# Designing a minibinder for a SiaC family protein

The target is a SiaC family regulatory phosphoprotein domain-containing protein from Bacteroidota.

Target sequence, possibly a single domain: MAEIKDLLVDGTFKTPQIDFNHFTGELILSGKSIPENVAKVYEPLLQWIEEYIKSPCKTTNFRLNLEYFNTASSIWIAKTIKALSRINEPDYVLLIHLYVDIEDTDTMDQDDIKGIMGSLMDNIGEPSLSVGIRIYGLDENGAVVKESQIFI

Starting minibinder: MTAEELREKFLKIFEKYKDKGAAALRSSFHYRLALSLEAIDDGVSDEEMEEIAREIDRLIEEQIRKLRERR

A model of the two together, with the target as the first chain:
Amino acid sequence: MAEIKDLLVDGTFKTPQIDFNHFTGELILSGKSIPENVAKVYEPLLQWIEEYIKSPCKTTNFRLNLEYFNTASSIWIAKTIKALSRINEPDYVLLIHLYVDIEDTDTMDQDDIKGIMGSLMDNIGEPSLSVGIRIYGLDENGAVVKESQIFI
Amino acid sequence: MTAEELREKFLKIFEKYKDKGAAALRSSFHYRLALSLEAIDDGVSDEEMEEIAREIDRLIEEQIRKLRERR
Repeated sequence: MAEIKDLLVDGTFKTPQIDFNHFTGELILSGKSIPENVAKVYEPLLQWIEEYIKSPCKTTNFRLNLEYFNTASSIWIAKTIKALSRINEPDYVLLIHLYVDIEDTDTMDQDDIKGIMGSLMDNIGEPSLSVGIRIYGLDENGAVVKESQIFI
Repeated sequence: MTAEELREKFLKIFEKYKDKGAAALRSSFHYRLALSLEAIDDGVSDEEMEEIAREIDRLIEEQIRKLRERR
């Protein structure tokens, strides 16, 4: 079996930076995701995930540090989360970190946010895997000024 | 859910946020992500989801262009 390597892809104006570290379990998407060919961006990411989950870190941190992403990207990110959820092992943890501009959070109804987070938890969790979701509000300088957390 | 129900729900999110600014419209990703997860679990095919996503993304990009022209 070949040893897995980290997945490092530079971002562009339309495609995210990908920084997936198999040794630390830090899996980071940054920048923007409005690709013309969404499959070309995300298929390599999913292939990497399929190998990673064979010997994952005890805690996996999936960080969605995206300024923008389109609906096509949402589908592929959902596929990524579903693939990660197959770490169906006791004592293993999957944490999903959502970074949003604090001003953007003011445009969303709080009850809608709670409903969305509950739906995410219902559709991610496996009986053995501990799953958590954290949302971070970023100021104009990119500093975290607010954090909330939902556990299953 | 069915593919038609997914389309209707994506359109509902678009309508809710389309006039709240480009950033809000783009950053409503939590809702679209949650729906995408549910659609996968319910067996909506990749082809159906991708076709619907292209339709919704066309609407979003057109709305963002309109918002810029009004500045």

All structures and outcomes here are computed predictions, with none measured at the bench.

## Helices 2 and 3 of the binder

The starting design is the first reference, and its Y31 touches target I116, its L33 target I77, A78, I81 and L120, and its A34 target L120. What does Y31R/L33T/A34E do?

Predicted binding is much weaker. T33 keeps only target A78, while R31 still touches target I116 and E34 hydrogen-bonds to target S119. Putting polar groups against a hydrophobic patch probably costs more than the new bond returns.

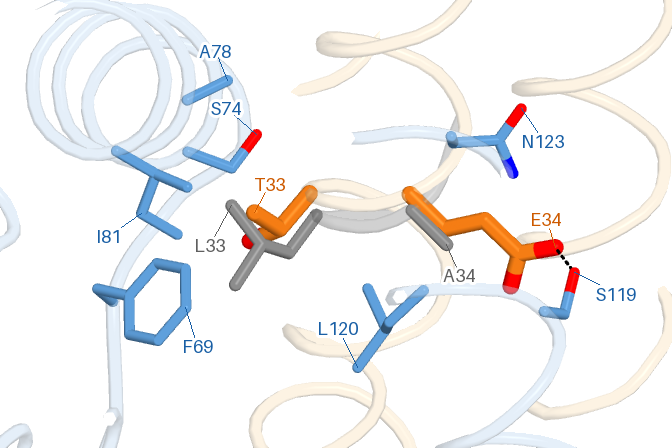
L33T and A34E near target A78, I81, S119 and L120, with old side chains gray, new ones orange and target residues blue. In every panel, a dashed line is a polar contact in that particular model; some don't hold up in repeat predictions, and the text doesn't count them.

Binder Y17 touches target M108, S36 touches target I75, D41 pairs with target K82, and D57 hydrogen-bonds to the backbone of target T71 and A72. How does Y17F/S36W/D41R/D57E fare?

This step weakens predicted binding. W36 and R41 find new hydrogen bonds, but F17 loses steady contact, the salt bridge disappears, and E57 misses target A72. These losses likely outweigh the gains.

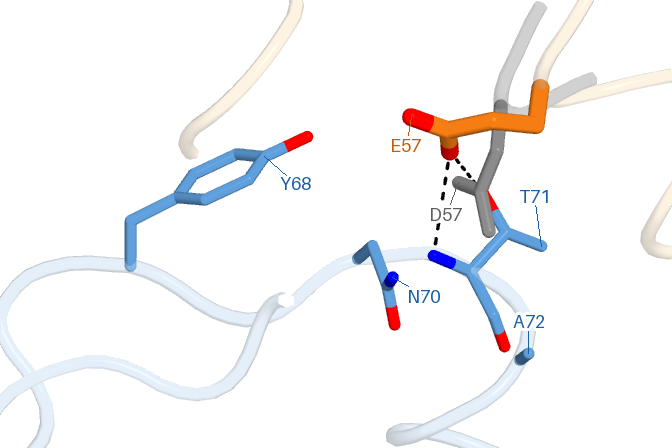
D57E beside target N70, T71 and A72.

What follows from Y31F/R32L/E38R/A53H, where Y31 touches target I116, R32 hydrogen-bonds to target F69 and T71, E38 meets target N123, and A53 lies against target T71 and A72?

The result is much weaker predicted binding. F31 and H53 add contacts, but L32 cannot make arginine's hydrogen bonds. That loss, or crowding where histidine replaces a small alanine, may be responsible.

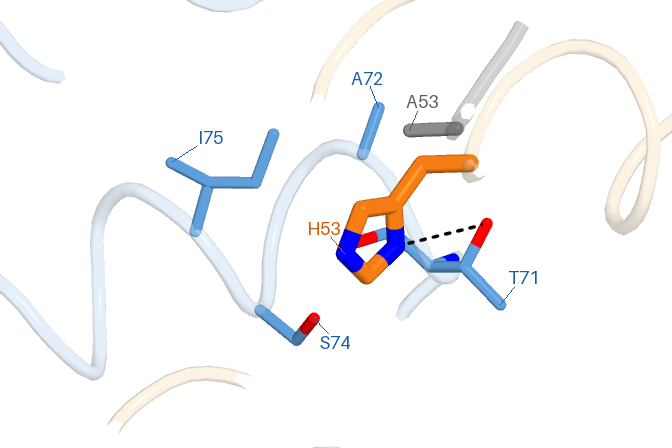
A53H beside target T71, A72 and I75.

Binder S27 hydrogen-bonds to target D104, H30 touches target L98 and I116, L37 rests on target A78, I81 and K82, and I60 grazes target T71. What is the effect of S27K/H30W/L37Y/I60Q?

Predicted binding is about the same, so the reference stays. W30 and Y37 reach more hydrophobic residues, and Q60 hydrogen-bonds to target Y68. There seems to be room for these rings, though the extra contacts bring no evident benefit.

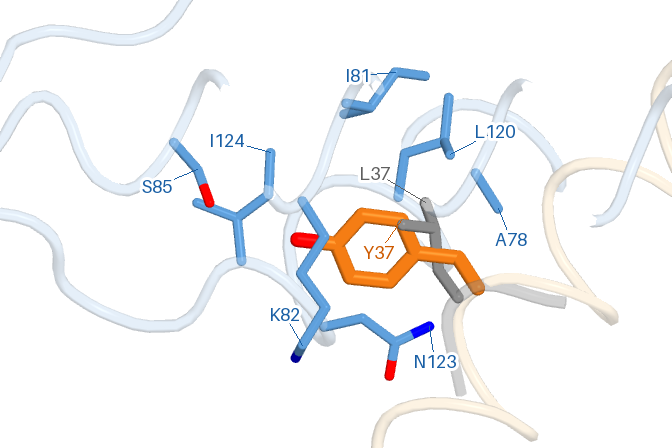
L37Y among target I81, K82, L120 and I124.

With H30 on target L98 and I116, and both S36 and M49 on target I75, what does H30F/S36A/M49L change?

Predicted binding holds level, and the mutations are not kept. F30 adds target V100, while A36 and L49 still touch target I75. Nonpolar replacements plausibly suit these greasy surfaces about as well as the originals.

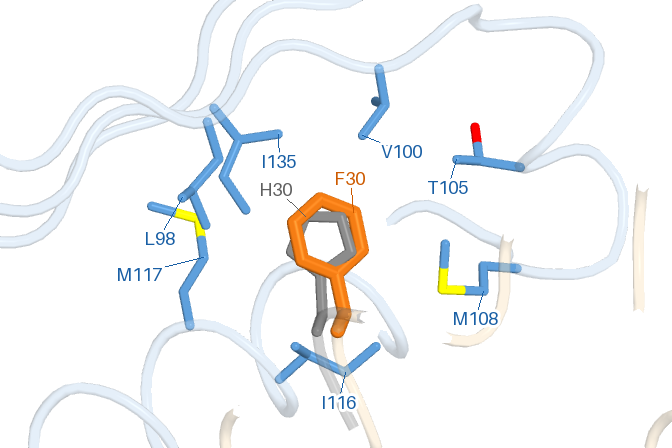
H30F near target L98, V100 and I116.

Binder F10 touches target T71, R26 touches target Y68, S27 bonds to target D104, and D57 grips the backbone of target T71 and A72. Where does F10M/R26K/S27N/D57N lead?

It leads to much weaker predicted binding. The first three positions keep their partners, but N57 loses the bond to target A72. Aspartate can accept hydrogen bonds from neighboring backbone NH groups at the start of a helix, so D57N is the leading suspect, although it is not tested alone.

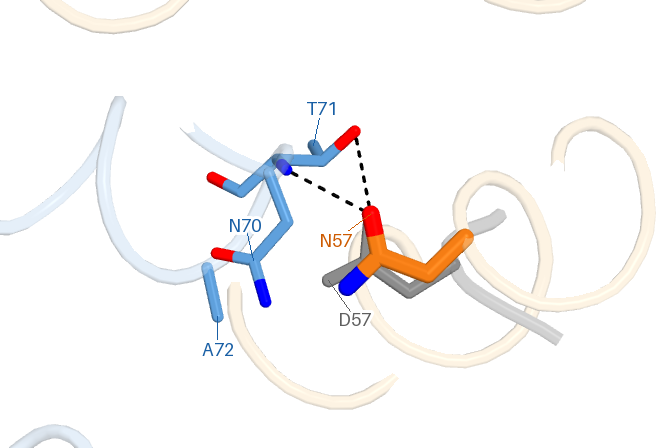
D57N beside target N70, T71 and A72.

## Along the face of helix 2

What about A23L/A24S/R32I/L33M, given that A23 grazes target D104, A24 touches target T107, R32 bonds to target F69 and T71, and L33 sits in the hydrophobic patch?

Predicted binding is weaker. M33 reaches further, to target L64 and L98, but I32 offers only packing, against target T71 and S74. As with leucine earlier, lost hydrogen bonding at position 32 is a plausible cause.

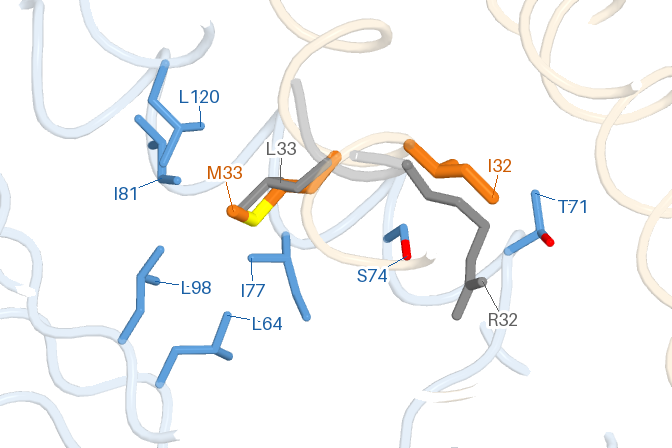
L33M and R32I near target T71, S74, I81 and L98.

Binder A23 lies at the edge of target D104, A34 touches target L120, and I56 touches target T71. How does A23N/A34G/I56V compare?

There is little change in predicted binding, and the reference stands. N23 has no steady partner, G34 only brushes the target, and V56 keeps target T71. The trimmed atoms apparently contribute little.

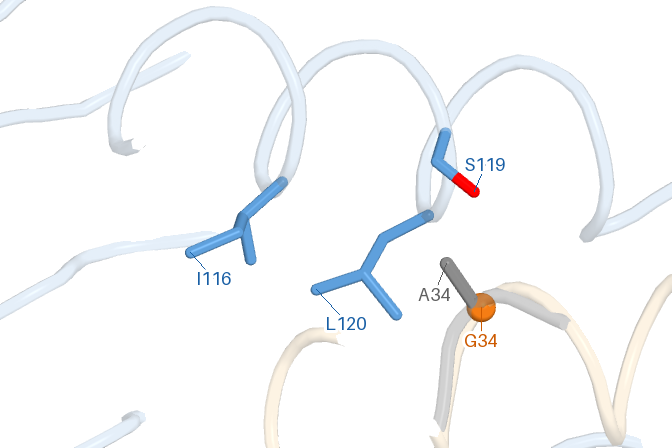
A34G near target I116, S119 and L120.

What does S27N/L37M/I56M do, starting from S27 on target D104, L37 on target A78, I81 and K82, and I56 on target T71?

Predicted binding is again similar, so nothing carries forward. N27 moves to target M108, M56 keeps its partner, and M37 adds target N123 and I124 to leucine's contacts. Flexible methionine seems an adequate substitute at both hydrophobic sites.

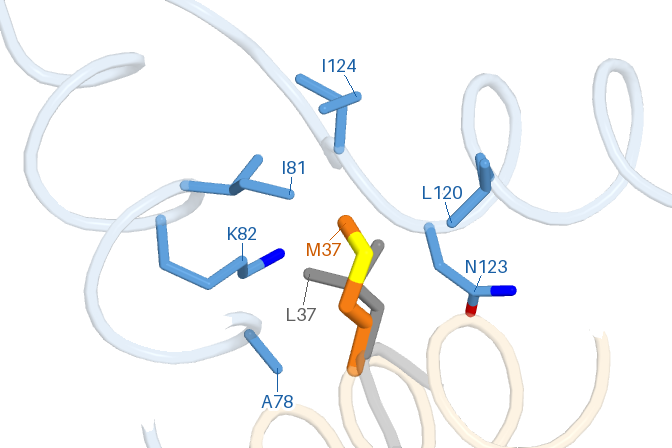
L37M among target A78, I81, K82 and I124.

Binder H30 and L33 cover hydrophobic residues, R32 bonds to target F69 and T71, and R58 has no steady contact. What happens with H30N/R32E/L33N/R58E?

Binding is predicted to be far weaker, and the binder shifts on the target. N30 moves to target F69 and S74, while E32 and N33 hardly make contact. Removing hydrophobic packing while reversing a charge probably unseats the helix.

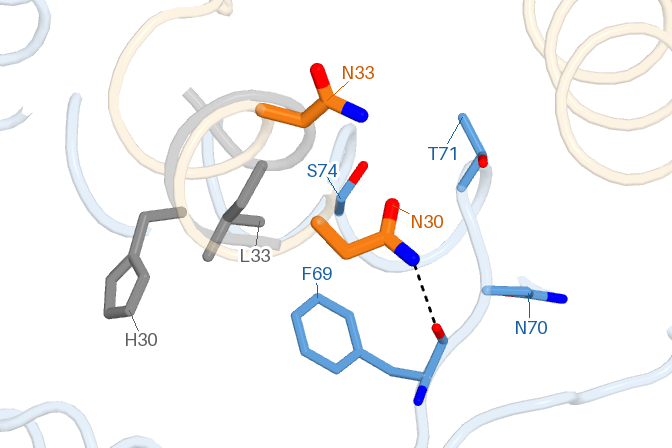
H30N and L33N near target F69, T71 and S74, with the old binder superimposed on the new pose.

And H30D/L37P/E50R, where H30 touches target L98 and I116, L37 touches target A78, I81 and K82, and E50 skims target I75, W76 and K79?

The binder is displaced again, with much weaker predicted binding. D30 moves to target F69 and S74, P37 moves to target D122 and N123, and R50 has no steady partner. Proline tends to break helices and aspartate is costly to bury, so either could be responsible.

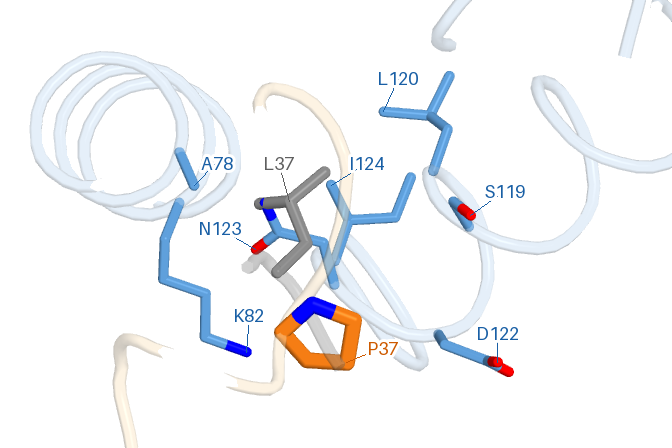
L37P near target A78, K82, D122 and N123.

## The target's loops and neighboring helices

Binder F10 touches target T71, S27 bonds to target D104, F29 lies on target F69 and V100, and R32 bonds to target F69 and T71. What comes of F10Y/S27K/F29L/R32H?

Predicted binding is stronger, and this design becomes the reference. L29 lies along target Y68 through T71, K27 touches target V100 and M108 and bonds to the backbone of target D101, and H32 retains a hydrogen bond to target T71, which Y10 also touches. A better fit against the loops may explain the gain, although S27K appeared earlier in a neutral step and no mutation is isolated.

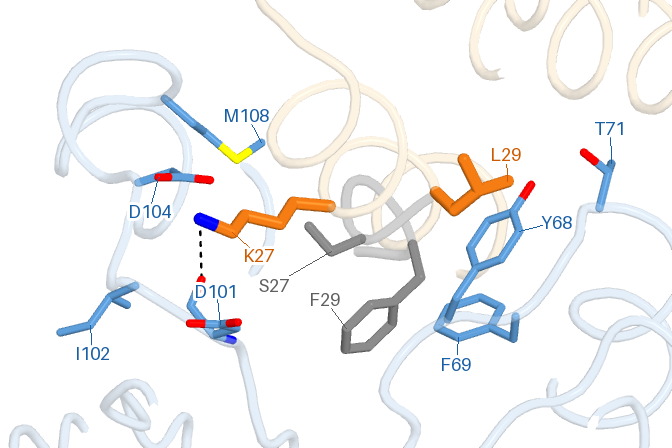
F29L and S27K near target Y68, F69, D101 and M108.

Now A24 touches target T107, L29 follows target Y68 through T71, and A53 faces target T71 and A72. How does A24L/L29Y/A53K fare?

Predicted binding is far weaker, and the binder cannot be placed reliably, leaving no contacts to interpret. All three side chains grow, so crowding is a reasonable guess.

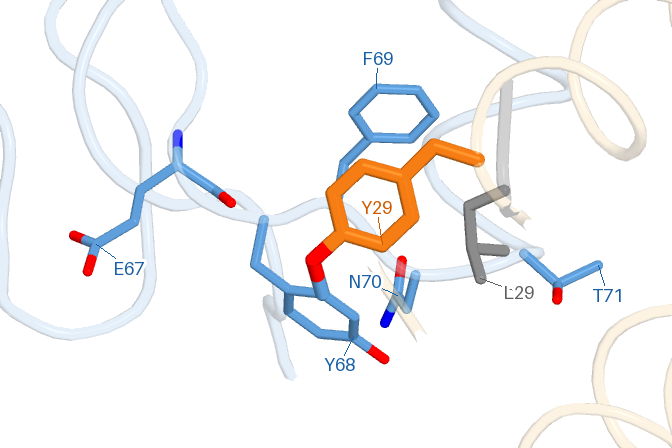
L29Y with target Y68, F69, N70 and T71.

What does H32N/L37W/I40K do when H32 bonds to target T71, L37 touches target A78, I81, K82 and N123, and I40 covers target A78 and K79?

It makes predicted binding much weaker. N32 keeps the hydrogen bond, W37 trades target K82 for L120 and I124, and K40 brings a positive charge close to target K79. Repulsion is a likely contributor, perhaps alongside tryptophan's bulk.

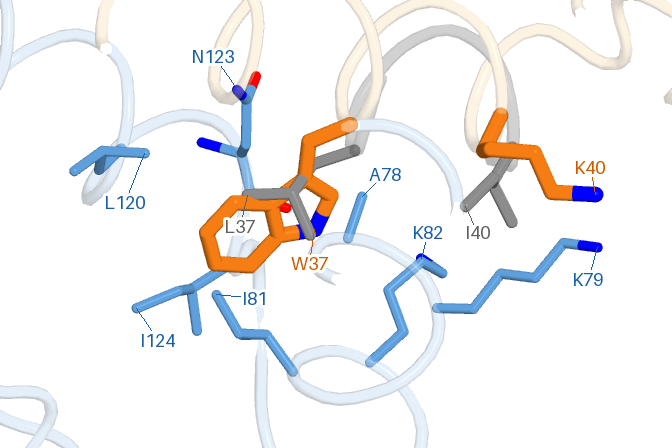
L37W and I40K near target K79, I81, K82 and L120.

Binder Y10 touches target T71, R26 touches target Y68, and Y31 lies on target G115 and I116 while bonding to the backbone of target D112. What is the effect of Y10W/R26A/Y31A?

This step strengthens predicted binding and supplies the new reference. W10 adds target I75, the alanines keep target Y68 and I116, and the backbones of binder K20 and A34 gain bonds to target T107 and N123. Smaller side chains may let helix 2 settle while tryptophan extends the packing.

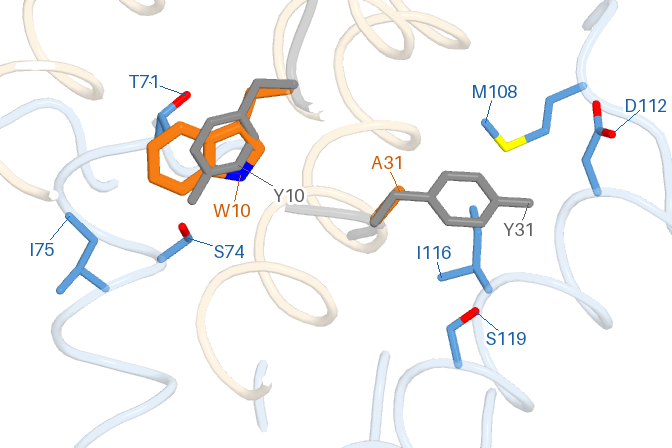
Y31A and Y10W near target T71, I75, D112 and I116.

## The hydrophobic patch and its rim

Binder Y17 contacts target M108 and D112, L33 nestles among target F69, S74, I77, A78, I81 and L120, and binder I64 touches target Y68. What follows from Y17N/L33Y/I64L?

Much weaker predicted binding follows. N17 loses both partners, and Y33 gains target L98 but gives up target A78 and I81, while binder L64 keeps its contact. Tyrosine may fit the pocket poorly, though the loss at position 17 could matter too.

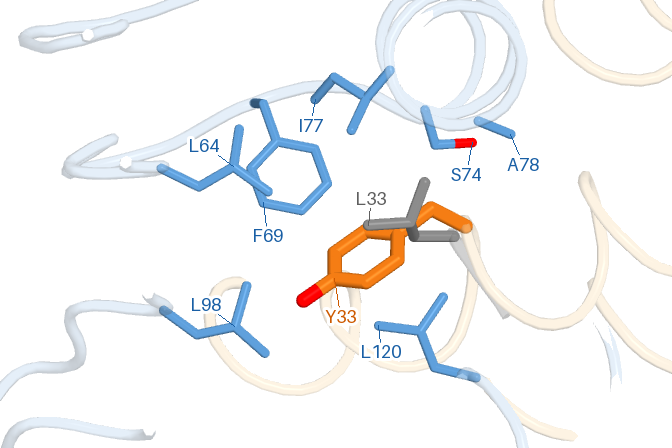
L33Y among target F69, I77, L98 and L120.

How does K20N/A24I/H30M compare, given K20 on target T107, A24 grazing that same loop, and H30 on target F69 and L98?

Predicted binding weakens. Neither N20 nor I24 holds a contact, M30 switches to target V100 and I116, and binder K27 loses its bond to target D101. A looser hold on this target loop may be the cause.

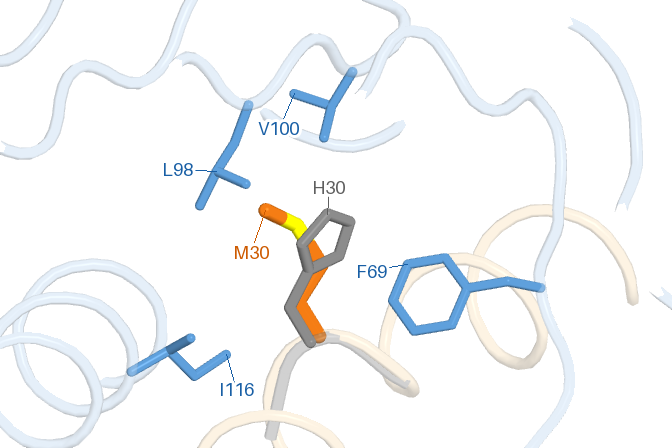
H30M among target F69, L98, V100 and I116.

Binder L33 fills its pocket, L35 brushes target N123, and D57 bonds to target T71 and A72. What happens with L33F/L35W/D57E?

Predicted binding is much weaker. F33 loses target F69 and I77, W35 only skims target S119, and E57 again misses target A72. Shape at 33 and length at 57 probably matter even when hydrophobicity and charge are preserved.

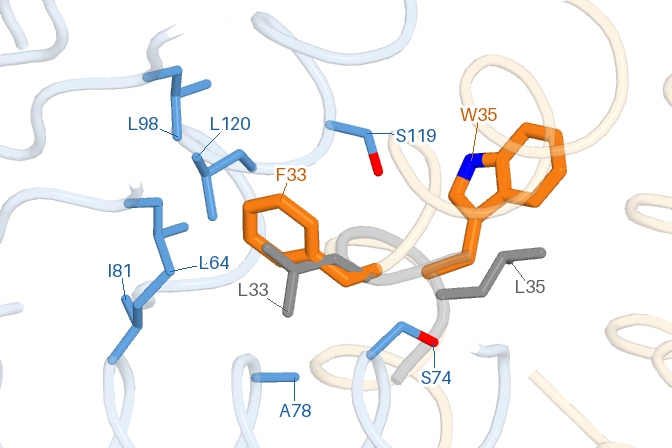
L33F and L35W near target A78, I81, S119 and L120.

## The whole interface

The best design carries F10W/R26A/S27K/F29L/Y31A/R32H, and its predicted binding is much stronger than that of the start.

Its sequence: MTAEELREKWLKIFEKYKDKGAAALAKSLHAHLALSLEAIDDGVSDEEMEEIAREIDRLIEEQIRKLRERR

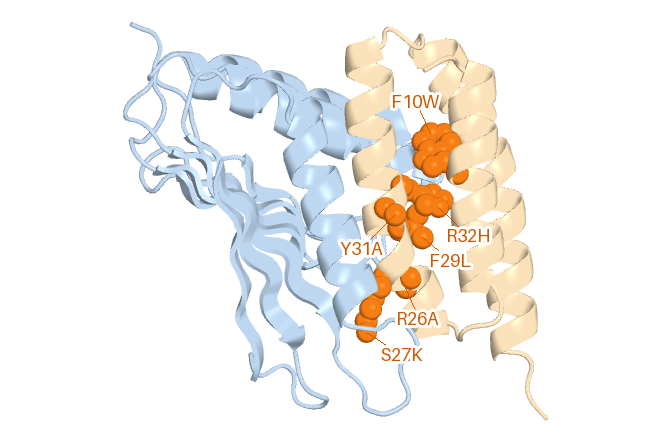
The final complex, with the target pale blue, the binder pale orange and side chains that differ from the start as orange spheres.

The predictions favor an aliphatic core on binder helix 2: L33 in the pocket around target I77, I81 and L120, leucine or methionine at 37 (tyrosine is also tolerated), and I40 beside target K79. They also favor D57 against the backbone of target T71 and A72. Every step that changes 33 or 57 weakens predicted binding, though always alongside other mutations.

Around this core, the preferred binder has L29 along the target's Y68 loop, a hydrogen-bonding histidine at 32, K27 reaching target D101 and D106, and aromatic W10 and Y17. Alanine suits 26, 31 and 53, position 30 accepts several rings, and D41 and D46 pair with target K82 and K79.

The predictions argue against polar or aromatic residues at 33, proline at 37, bulk at 53, and positive charges facing the target's lysines. Extra contacts alone do not ensure stronger predicted binding.